Reshaping an antibody against a cyanobacterial DUF4224 protein

The surface this antibody covers is largely hydrophobic: a short helix running into a loop of tryptophan and leucines, with neighbouring strands that offer isoleucines and a glutamate. It belongs to a DUF4224 domain-containing protein from Cyanophyceae. Every structure and binding verdict here comes from computation, not experiment.

Target sequence: MQTKSPILYHDELEKAAIGGWLLSTAEIKHLIGVKPYCQKGSNIYTRGSWQFIKAGQIGGAIGWIVEKINHGNLTTSDEYK

Starting antibody Fv: VH: QVQLVQSGAEVKKPGSSVKVSCKASGGSLYYHPISWVRQAPGQGLEWMGWILAADDYANYAQKFQGRVIITADESSNTAYMELNSLKSEDTAVYYCAKRASKEDIDDNNGIPLFFGIWGQGTMVTVSS VL: DIVLTQTPLSLPVSLGDQASISCRSSQSLLYNDGNNYLHWYLQKPGQSPKLLIYKASNRFSGVPDRFSGSGSGTDFTLKISRVEAEDLGVYFCSQEDLDFRATFGAGTKLELK

In silico complex, binder last:
Amino acid sequence: MQTKSPILYHDELEKAAIGGWLLSTAEIKHLIGVKPYCQKGSNIYTRGSWQFIKAGQIGGAIGWIVEKINHGNLTTSDEYK
Amino acid sequence: QVQLVQSGAEVKKPGSSVKVSCKASGGSLYYHPISWVRQAPGQGLEWMGWILAADDYANYAQKFQGRVIITADESSNTAYMELNSLKSEDTAVYYCAKRASKEDIDDNNGIPLFFGIWGQGTMVTVSS
Amino acid sequence: DIVLTQTPLSLPVSLGDQASISCRSSQSLLYNDGNNYLHWYLQKPGQSPKLLIYKASNRFSGVPDRFSGSGSGTDFTLKISRVEAEDLGVYFCSQEDLDFRATFGAGTKLELK
């Protein structure tokens, strides 16, 4: 356990995004120092150059997919009609 | 390139159990959900569940809840699907599958919510 | 659960024909990122499914350009401009949601007349 500089976790997030890794909330907190959370009506947490998209559940906790920023809430169009 | 190799065909009696393995090579399964899909003879594909090895955590389709156990072993890089209380309608080919990664596609937009890699399938025959 | 309805279930063709296969979804598959999360697989006899088209219209690596996908929302089409012998088999449409739950159409068997 240790606090890492912001630059160090970008390499791991890059691997996760390219590889399509599914990460737990705890794993993301370990990497970036904060728990991801979503505002009401959103399935995405945004921090810096990164998005963390809710996907599935892991042991009752939210699973997350890591992406570089290029879209907002990811929901079907029917959910916004 | 990741490749998924499954265990061989099995013949089982009703009421018994089967456990199918899915070994990955060319990459780790650790952070990659591995899904299980089955196909009865002459029929379509039916999703059963998925496992994430990193957290030893599985999600199941409601139809199979209580009868299926999906596990993974990081040290052998292998996922497993066990189906209990077998019935004749469980006769099927069972596949493991992994979602495409962004390395496998040209489109960087969105999430690859589709299966890019499939195991070869395992025929399970349930008969008395 | 999202239901995918394919038509036709059987499509007899001669080699060189054009072929068209429909998939209708019970719910819109158009996400607010502008992508339609509907995919097409080909399964040849004795083989596992192989990905052909992802996100409605993108050809997967190695898929010939005679395959094209189109559609948006609830209605999707796969077209083969000139059927070759290697194209025979069963075509499935599919979707996977953010919980990684997948559903599949019943399949369309492309076969010689």
């Amino acid at each position: 356990m240790q606090t890492k500089s912001p630059i160090l976790y970008h390499d791991e997030l890059e691997k996760a995004a390219i590889g399509g890794w599914l990460l737990s909330t705890a794993e993301i907190k370990h990497l970036i120092g904060v728990k991801p959370y979503c505002q009401k009506g959103s399935n995405i947490y945004t921090r810096g150059s990164w998005q963390f998209i809710k996907a599935g559940q892991i042991g009752g906790a939210i699973g997350w997919i890591v992406e570089k920023i290029n879209h907002g809430n990811l929901t079907t169009s029917d959910e916004y009609k | 390139q990741v490749q998924l190799v499954q265990s061989g065909a099995e013949v089982k009696k009703p009421g018994s159990s089967v456990k199918v393995s899915c070994k990955a090579s060319g990459g780790s399964l650790y952070y990659h959900p591995i899904s299980w899909v089955r196909q009865a003879p002459g029929q379509g594909l039916e999703w059963m569940g998925w496992i994430l090895a990193a957290d030893d955590y599985a999600n199941y389709a409601q139809k199979f809840q209580g009868r299926v156990i999906i596990t993974a072993d990081e040290s052998s890089n292998t996922a497993y699907m066990e189906l209990n209380s077998l019935k004749s309608e469980d006769t099927a080919v069972y596949y493991c599958a992994k979602r495409a990664s962004k390395e496998d596609i040209d489109d960087n937009n969105g999430i690859p919510l589709f299966f890019g890699i499939w195991g070869q399938g395992t025929m399970v025959t349930v008969s008395s | 659960d999202i239901v995918l309805t394919q038509t036709p279930l059987s499509l007899p063709v001669s080699l060189g024909d054009q072929a068209s296969i429909s998939c209708r979804s019970s719910q819109s598959l158009l996400y607010n990122d502008g992508n339609n999360y509907l995919h097409w697989y080909l399964q040849k006899p004795g083989q596992s499914p192989k990905l052909l088209i992802y996100k409605a219209s993108n050809r997967f690596s190695g898929v010939p350009d005679r395959f094209s996908g189109s559609g948006s929302g609830t209605d999707f089409t796969l077209k083969i401009s000139r059927v070759e012998a290697e194209d025979l088999g069963v075509y499935f449409c599919s979707q996977e949601d953010l919980d990684f739950r997948a559903t599949f159409g019943a399949g369309t068997k492309l076969e010689l007349k």

Numbering is sequential along each chain, and antibody residues are marked heavy or light. At the start, heavy CDR1 lies along target Gly19 to Leu23, heavy CDR2 covers target Leu22 and Ile58, and heavy CDR3 reaches target Ile18 and Glu67. The light chain meets the target's strands and tail. Each step mutates the best design so far, called the reference.

Step 1. What does heavy Y30K/S101T do together with light F100L? Heavy Tyr30 has no lasting contact, heavy Ser101 rests on target Gly19, and light Phe100 touches target Leu22, Ala55 and Ile65.

Prediction: Predicted affinity rises, and this becomes the reference. Heavy Lys30 stays free, heavy Thr101 keeps target Gly19, and light Leu100 keeps target Leu22 and Ala55 but loses Ile65. These contacts do not explain the gain, and no single mutation can take the credit.

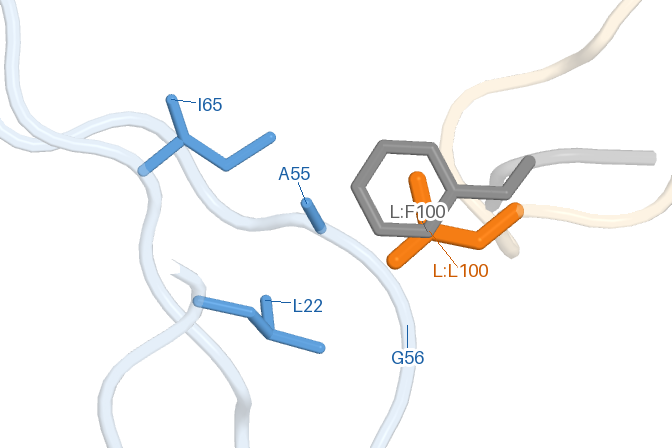
Light F100L, with the old side chain in gray, the new in orange, and target Leu22, Ala55, Gly56 and Ile65 in blue. The close-ups each come from a single predicted structure, whose polar contacts are dashed; the text counts only contacts that most of the models share.

Step 2. What happens with heavy R99Q, where the CDR3 arginine only grazes target Gly20?

Prediction: Predicted affinity is lower. The modelled complex is too uncertain to read, but the arginine may help shape its loop.

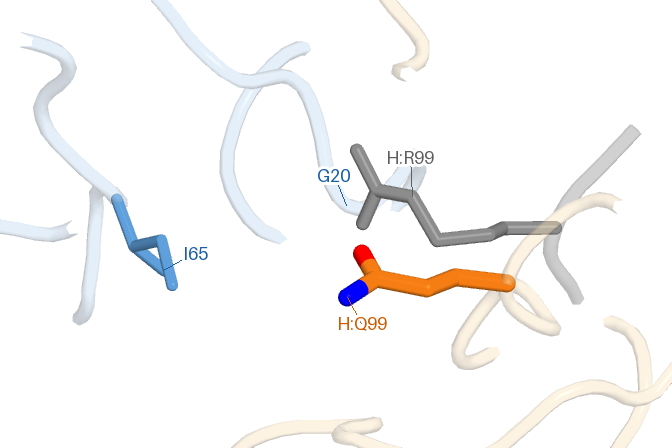
Heavy R99Q with target Gly20 and Ile65.

Step 3. How does heavy Y31L/R99Y/T101S fare? Heavy Tyr31 lies against target Trp21 and Leu23 and pairs backbones with Leu22. Heavy Arg99 and Thr101 meet target Gly20 and Gly19, respectively.

Prediction: Predicted affinity falls sharply, with no reliable placement of the antibody. Losing the arginine again is a plausible contributor, though the three effects cannot be separated.

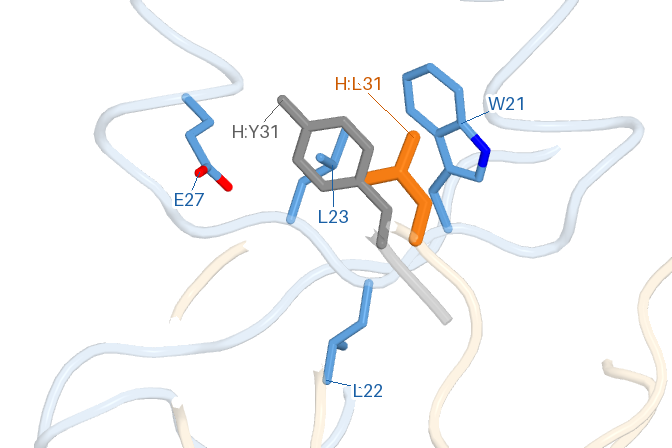
Heavy Y31L, overlaid on the earlier pose, with target Trp21, Leu22 and Leu23.

Step 4. What about light L98D, at a CDR3 leucine whose backbone hydrogen-bonds to that of target Gly56?

Prediction: Predicted affinity falls, and the binding geometry is unclear. Aspartate could make the same backbone bond, so the cost may lie in bringing a charge against the target's strand.

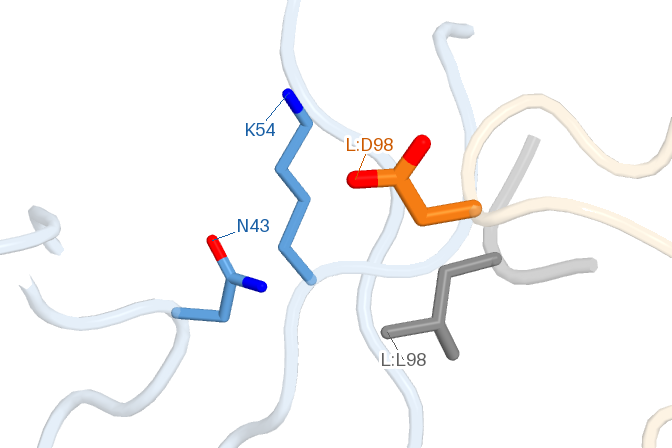
Light L98D with target Asn43 and Lys54.

Step 5. What follows from heavy W50E/K102N/N109H? Heavy Trp50 covers target Leu22. Heavy Lys102 holds target Ile18 through packing and a backbone bond, and forms a salt bridge with Glu67. Heavy Asn109 has no stable partner.

Prediction: Predicted affinity is much lower, and no trustworthy complex emerges. Removing both an aromatic cover and a charge pair is a likely cause, though their shares are unknown.

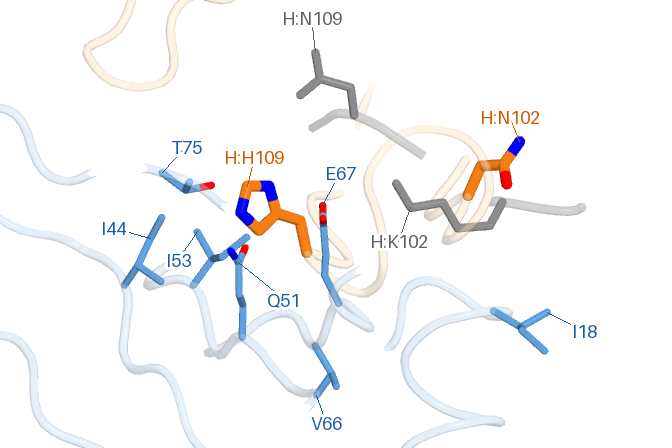
Heavy K102N/N109H, overlaid on the earlier pose, with target residues including Ile18 and Glu67.

Step 6. What does heavy I111R change? This CDR3 isoleucine sits against target Ile53, Ile65 and Glu67, with a backbone hydrogen bond to the last.

Prediction: Predicted affinity falls. The new contacts are uncertain, but despite the nearby glutamate, a long charged side chain probably suits the target's isoleucines poorly.

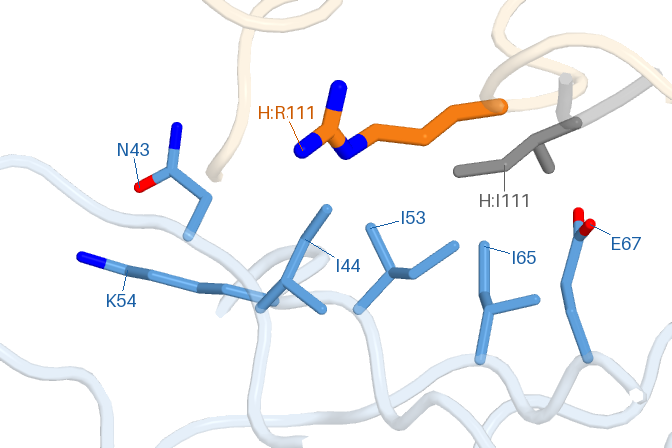
Heavy I111R with target Ile53, Ile65 and Glu67.

Step 7. How does heavy Y31L behave alone, replacing the ring that lies on target Trp21 and Leu23?

Prediction: Predicted affinity is about the same, so the reference stays. Leucine keeps that packing and the backbone bond to target Leu22, suggesting the ring is dispensable. The loss in step 3 therefore seems to involve its other mutations.

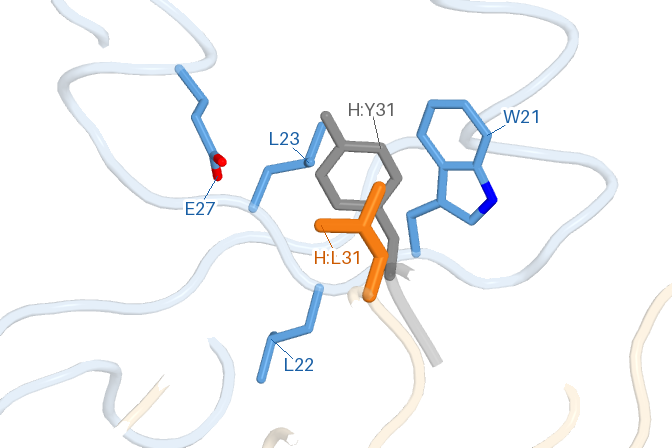
Heavy Y31L with target Trp21, Leu22, Leu23 and Glu27.

Step 8. What if heavy I111Y puts a ring where isoleucine meets target Ile53, Ile65 and Glu67?

Prediction: The tyrosine variant has lower predicted affinity and no well-defined binding mode. Taken with the arginine result, this suggests limited room.

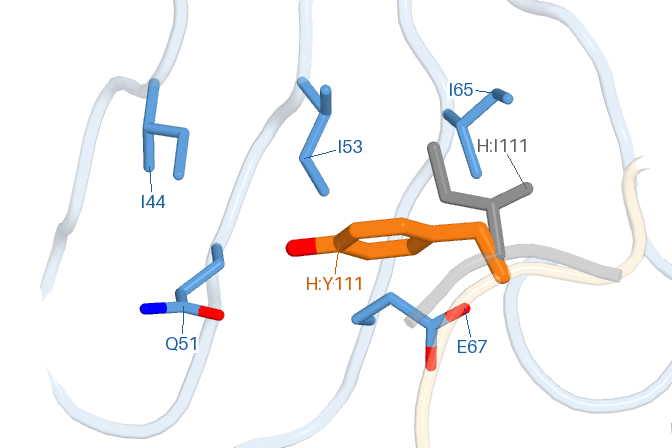
Heavy I111Y with target Ile53, Ile65 and Glu67.

Step 9. What comes of heavy D55R? The CDR2 aspartate touches target Ile58 and sits near the like charge of target Glu27.

Prediction: Predicted affinity is essentially unchanged, and the mutation is not kept. The arginine touches target Ser24 instead. Relief from repulsion may be offset by lost packing, here and at target Ile53 and Ala55.

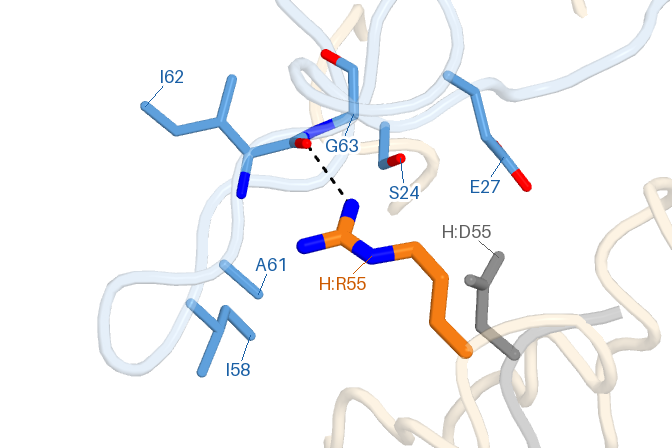
Heavy D55R with target Ser24, Glu27 and Ile58.

Step 10. Where does heavy Y31V/N108Q/G110K lead? Heavy Tyr31 covers target Trp21 and Leu23, heavy Asn108 brushes target Glu67 and Asn70, and heavy Gly110 just reaches target Glu67.

Prediction: Predicted affinity falls steeply, leaving no dependable structure. Valine may be too short to pack as leucine does, or CDR3 may need its flexible glycine; neither effect is isolated.

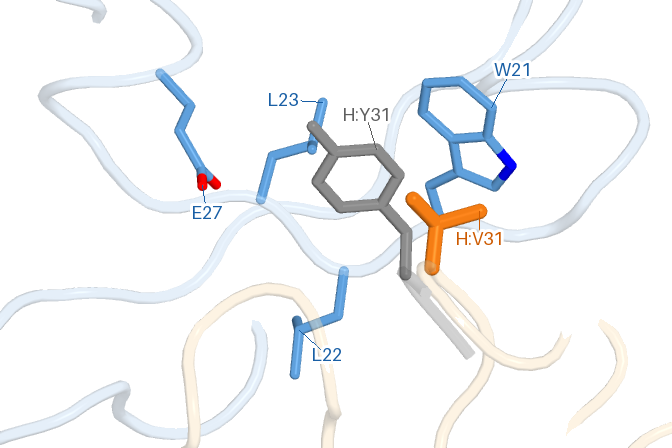
Heavy Y31V, overlaid on the earlier pose, with target Trp21, Leu22 and Leu23.

Step 11. What does heavy I111V do to the contact with target Ile53, Ile65 and Glu67?

Prediction: Predicted affinity holds roughly steady, and the reference keeps isoleucine. Valine lets go of target Ile53 but retains the others, while new hydrogen bonds appear elsewhere. A compact, branched hydrophobic residue seems to suffice.

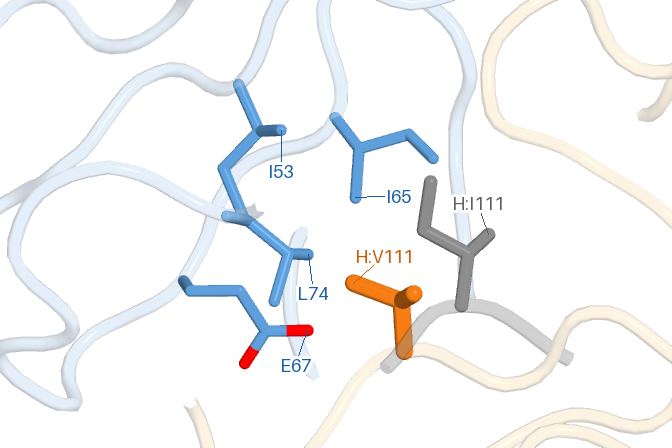
Heavy I111V with target Ile53, Ile65, Glu67 and Leu74.

Step 12. How about heavy T101V, swapping hydroxyl for methyl in the residue resting on target Gly19?

Prediction: Predicted affinity is lower, and the antibody's position is unresolved. Serine and threonine both support the contact and valine is close to threonine in shape, so the hydroxyl probably matters, although no target partner for it is evident.

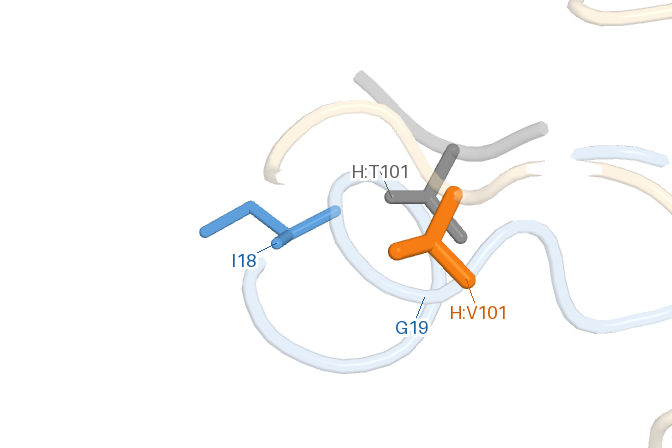
Heavy T101V with target Ile18 and Gly19.

Step 13. What results from heavy Y57R, at a CDR2 tyrosine lying across target Ile58 and Gly59?

Prediction: Predicted affinity rises sharply, making this the reference. The arginine lies against target Gly59 and hydrogen-bonds to its backbone. Heavy Asp55 also bonds there and is no longer close to target Glu27, while heavy Arg99 bonds to the backbone of target Gly20. Arginine's reach and hydrogen-bond donors likely suit a glycine loop, whose backbone is unusually accessible.

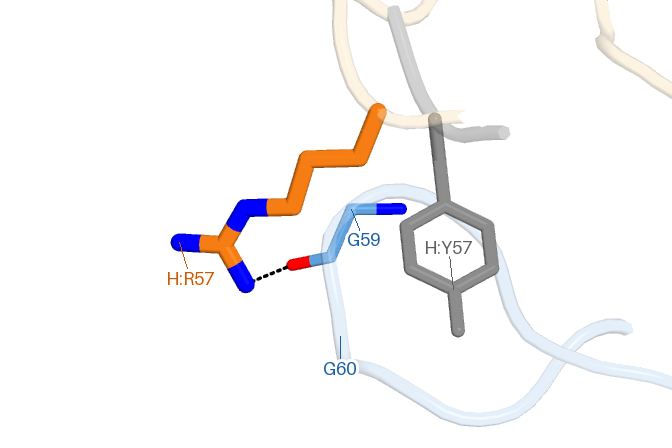
Heavy Y57R with target Gly59 and Gly60, the old binder overlaid on the new pose.

Step 14. What is the effect of heavy P33I, where the CDR1 proline presses on target Leu22?

Prediction: Predicted affinity is far lower, without a credible model of the complex. Isoleucine is also hydrophobic, so proline's compactness or its hold on loop shape is probably what counts.

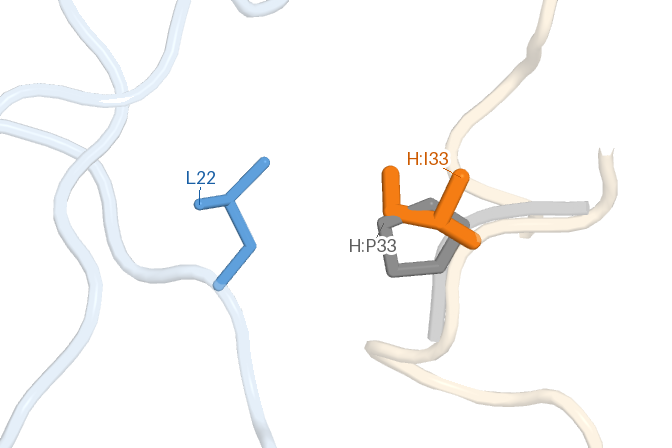
Heavy P33I with target Leu22.

Step 15. How does heavy L52H play out? In the reference, this CDR2 leucine touches target Ile58.

Prediction: Predicted affinity falls a long way. Yet histidine keeps target Ile58, touches target Leu22 and hydrogen-bonds to its backbone. The contacts do not explain the loss; burying a polar ring between hydrophobic residues may cost more than the bond returns.

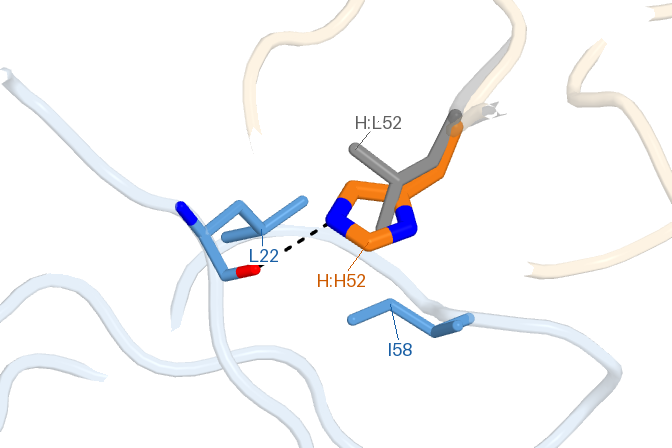
Heavy L52H with target Leu22 and Ile58.

Step 16. What about heavy P112L, at a CDR3 proline with no persistent target contact?

Prediction: Predicted affinity is higher, and this becomes the reference. Leucine makes no lasting contact either, and neighbouring heavy Ile111 loses target Ile65. The benefit may be indirect, through a change in loop shape.

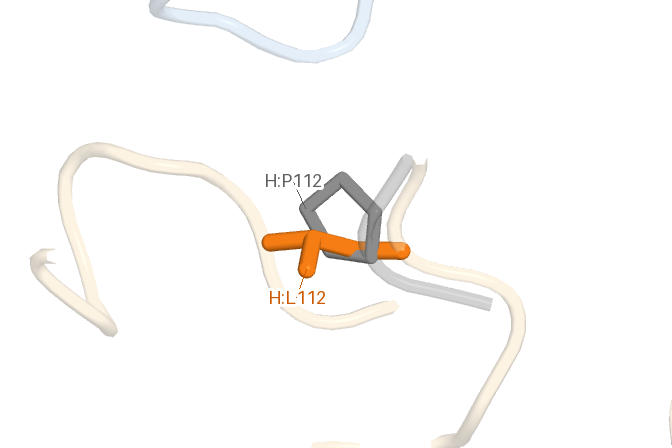
Heavy P112L, with no target residue near enough to draw.

Step 17. What happens when heavy G110L joins light L30M/Y31S? Heavy Gly110 skims target Glu67 and Tyr80, light Leu30 grazes target Lys81, and light Tyr31 lies against target Tyr80 and Lys81.

Prediction: Predicted affinity falls. Heavy Leu110 makes only glancing contact, while light Met30 and Ser31 gain backbone-mediated hydrogen bonds with target Lys81. These may not repay the lost tyrosine packing and a lost bond from light Asp33 to target Tyr80, but no mutation can be singled out.

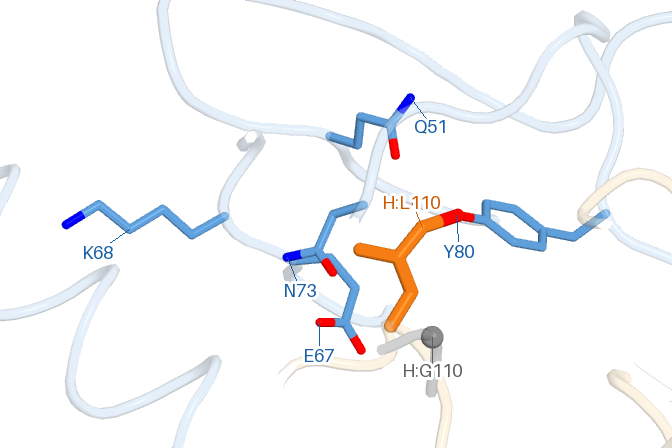
Heavy G110L with target Glu67, Asn73 and Tyr80.

Step 18. What does heavy D55K do, replacing the aspartate that rests on target Ile58?

Prediction: Predicted affinity is much lower, and the complex cannot be placed reliably. Arginine was tolerated here before heavy Arg57 arrived, so neighbouring positive charges may now repel, although both the substitution and the background differ.

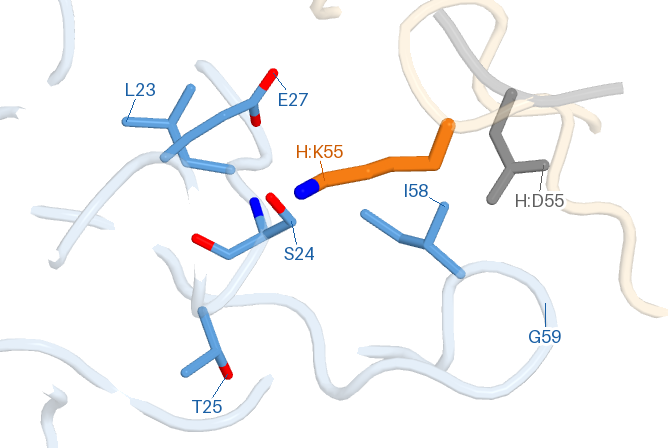
Heavy D55K, overlaid on the earlier pose, with target Glu27, Ile58 and Gly59.

The best design is the reference from step 16, carrying heavy Y30K/Y57R/S101T/P112L and light F100L. Its predicted affinity is far higher than at the start, and its modelled interface is moderately confident.

Final antibody: VH: QVQLVQSGAEVKKPGSSVKVSCKASGGSLKYHPISWVRQAPGQGLEWMGWILAADDRANYAQKFQGRVIITADESSNTAYMELNSLKSEDTAVYYCAKRATKEDIDDNNGILLFFGIWGQGTMVTVSS VL: DIVLTQTPLSLPVSLGDQASISCRSSQSLLYNDGNNYLHWYLQKPGQSPKLLIYKASNRFSGVPDRFSGSGSGTDFTLKISRVEAEDLGVYFCSQEDLDLRATFGAGTKLELK

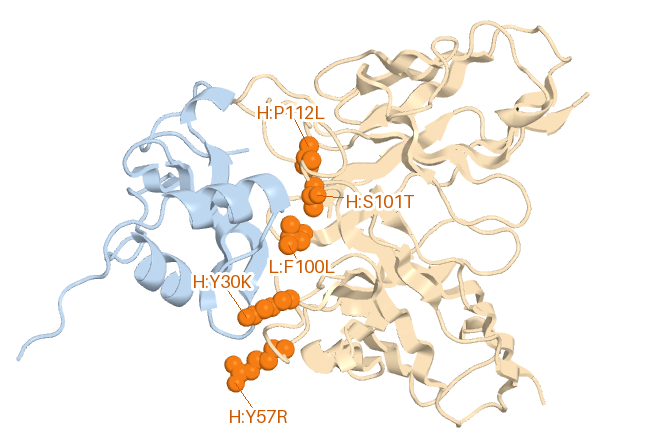
The final complex, with the target pale blue, the binder pale orange and side chains that differ from the start as orange spheres.

For this target, the predictions favor hydrophobic cover over its Leu22 and Ile58, supplied by heavy Pro33, Trp50 and Leu52 with light Leu100. Heavy position 31 takes tyrosine or leucine against target Trp21 and Leu23. Beside target Gly59, arginine at heavy position 57 gives the largest predicted gain.

In heavy CDR3, they favor Arg99, a small hydroxyl residue at 101, Lys102 facing target Glu67, isoleucine or valine at 111, and leucine over proline at 112. Light CDR1, including Tyr31, holds the target's tail around Tyr80 and Lys81 in the final model.

They argue against histidine at heavy 52, isoleucine at heavy 33, bulky residues at heavy 111, aspartate at light 98, and lysine at heavy 55 alongside heavy Arg57. An added hydrogen bond is not enough to justify a mutation, especially when it brings a polar group into the hydrophobic centre.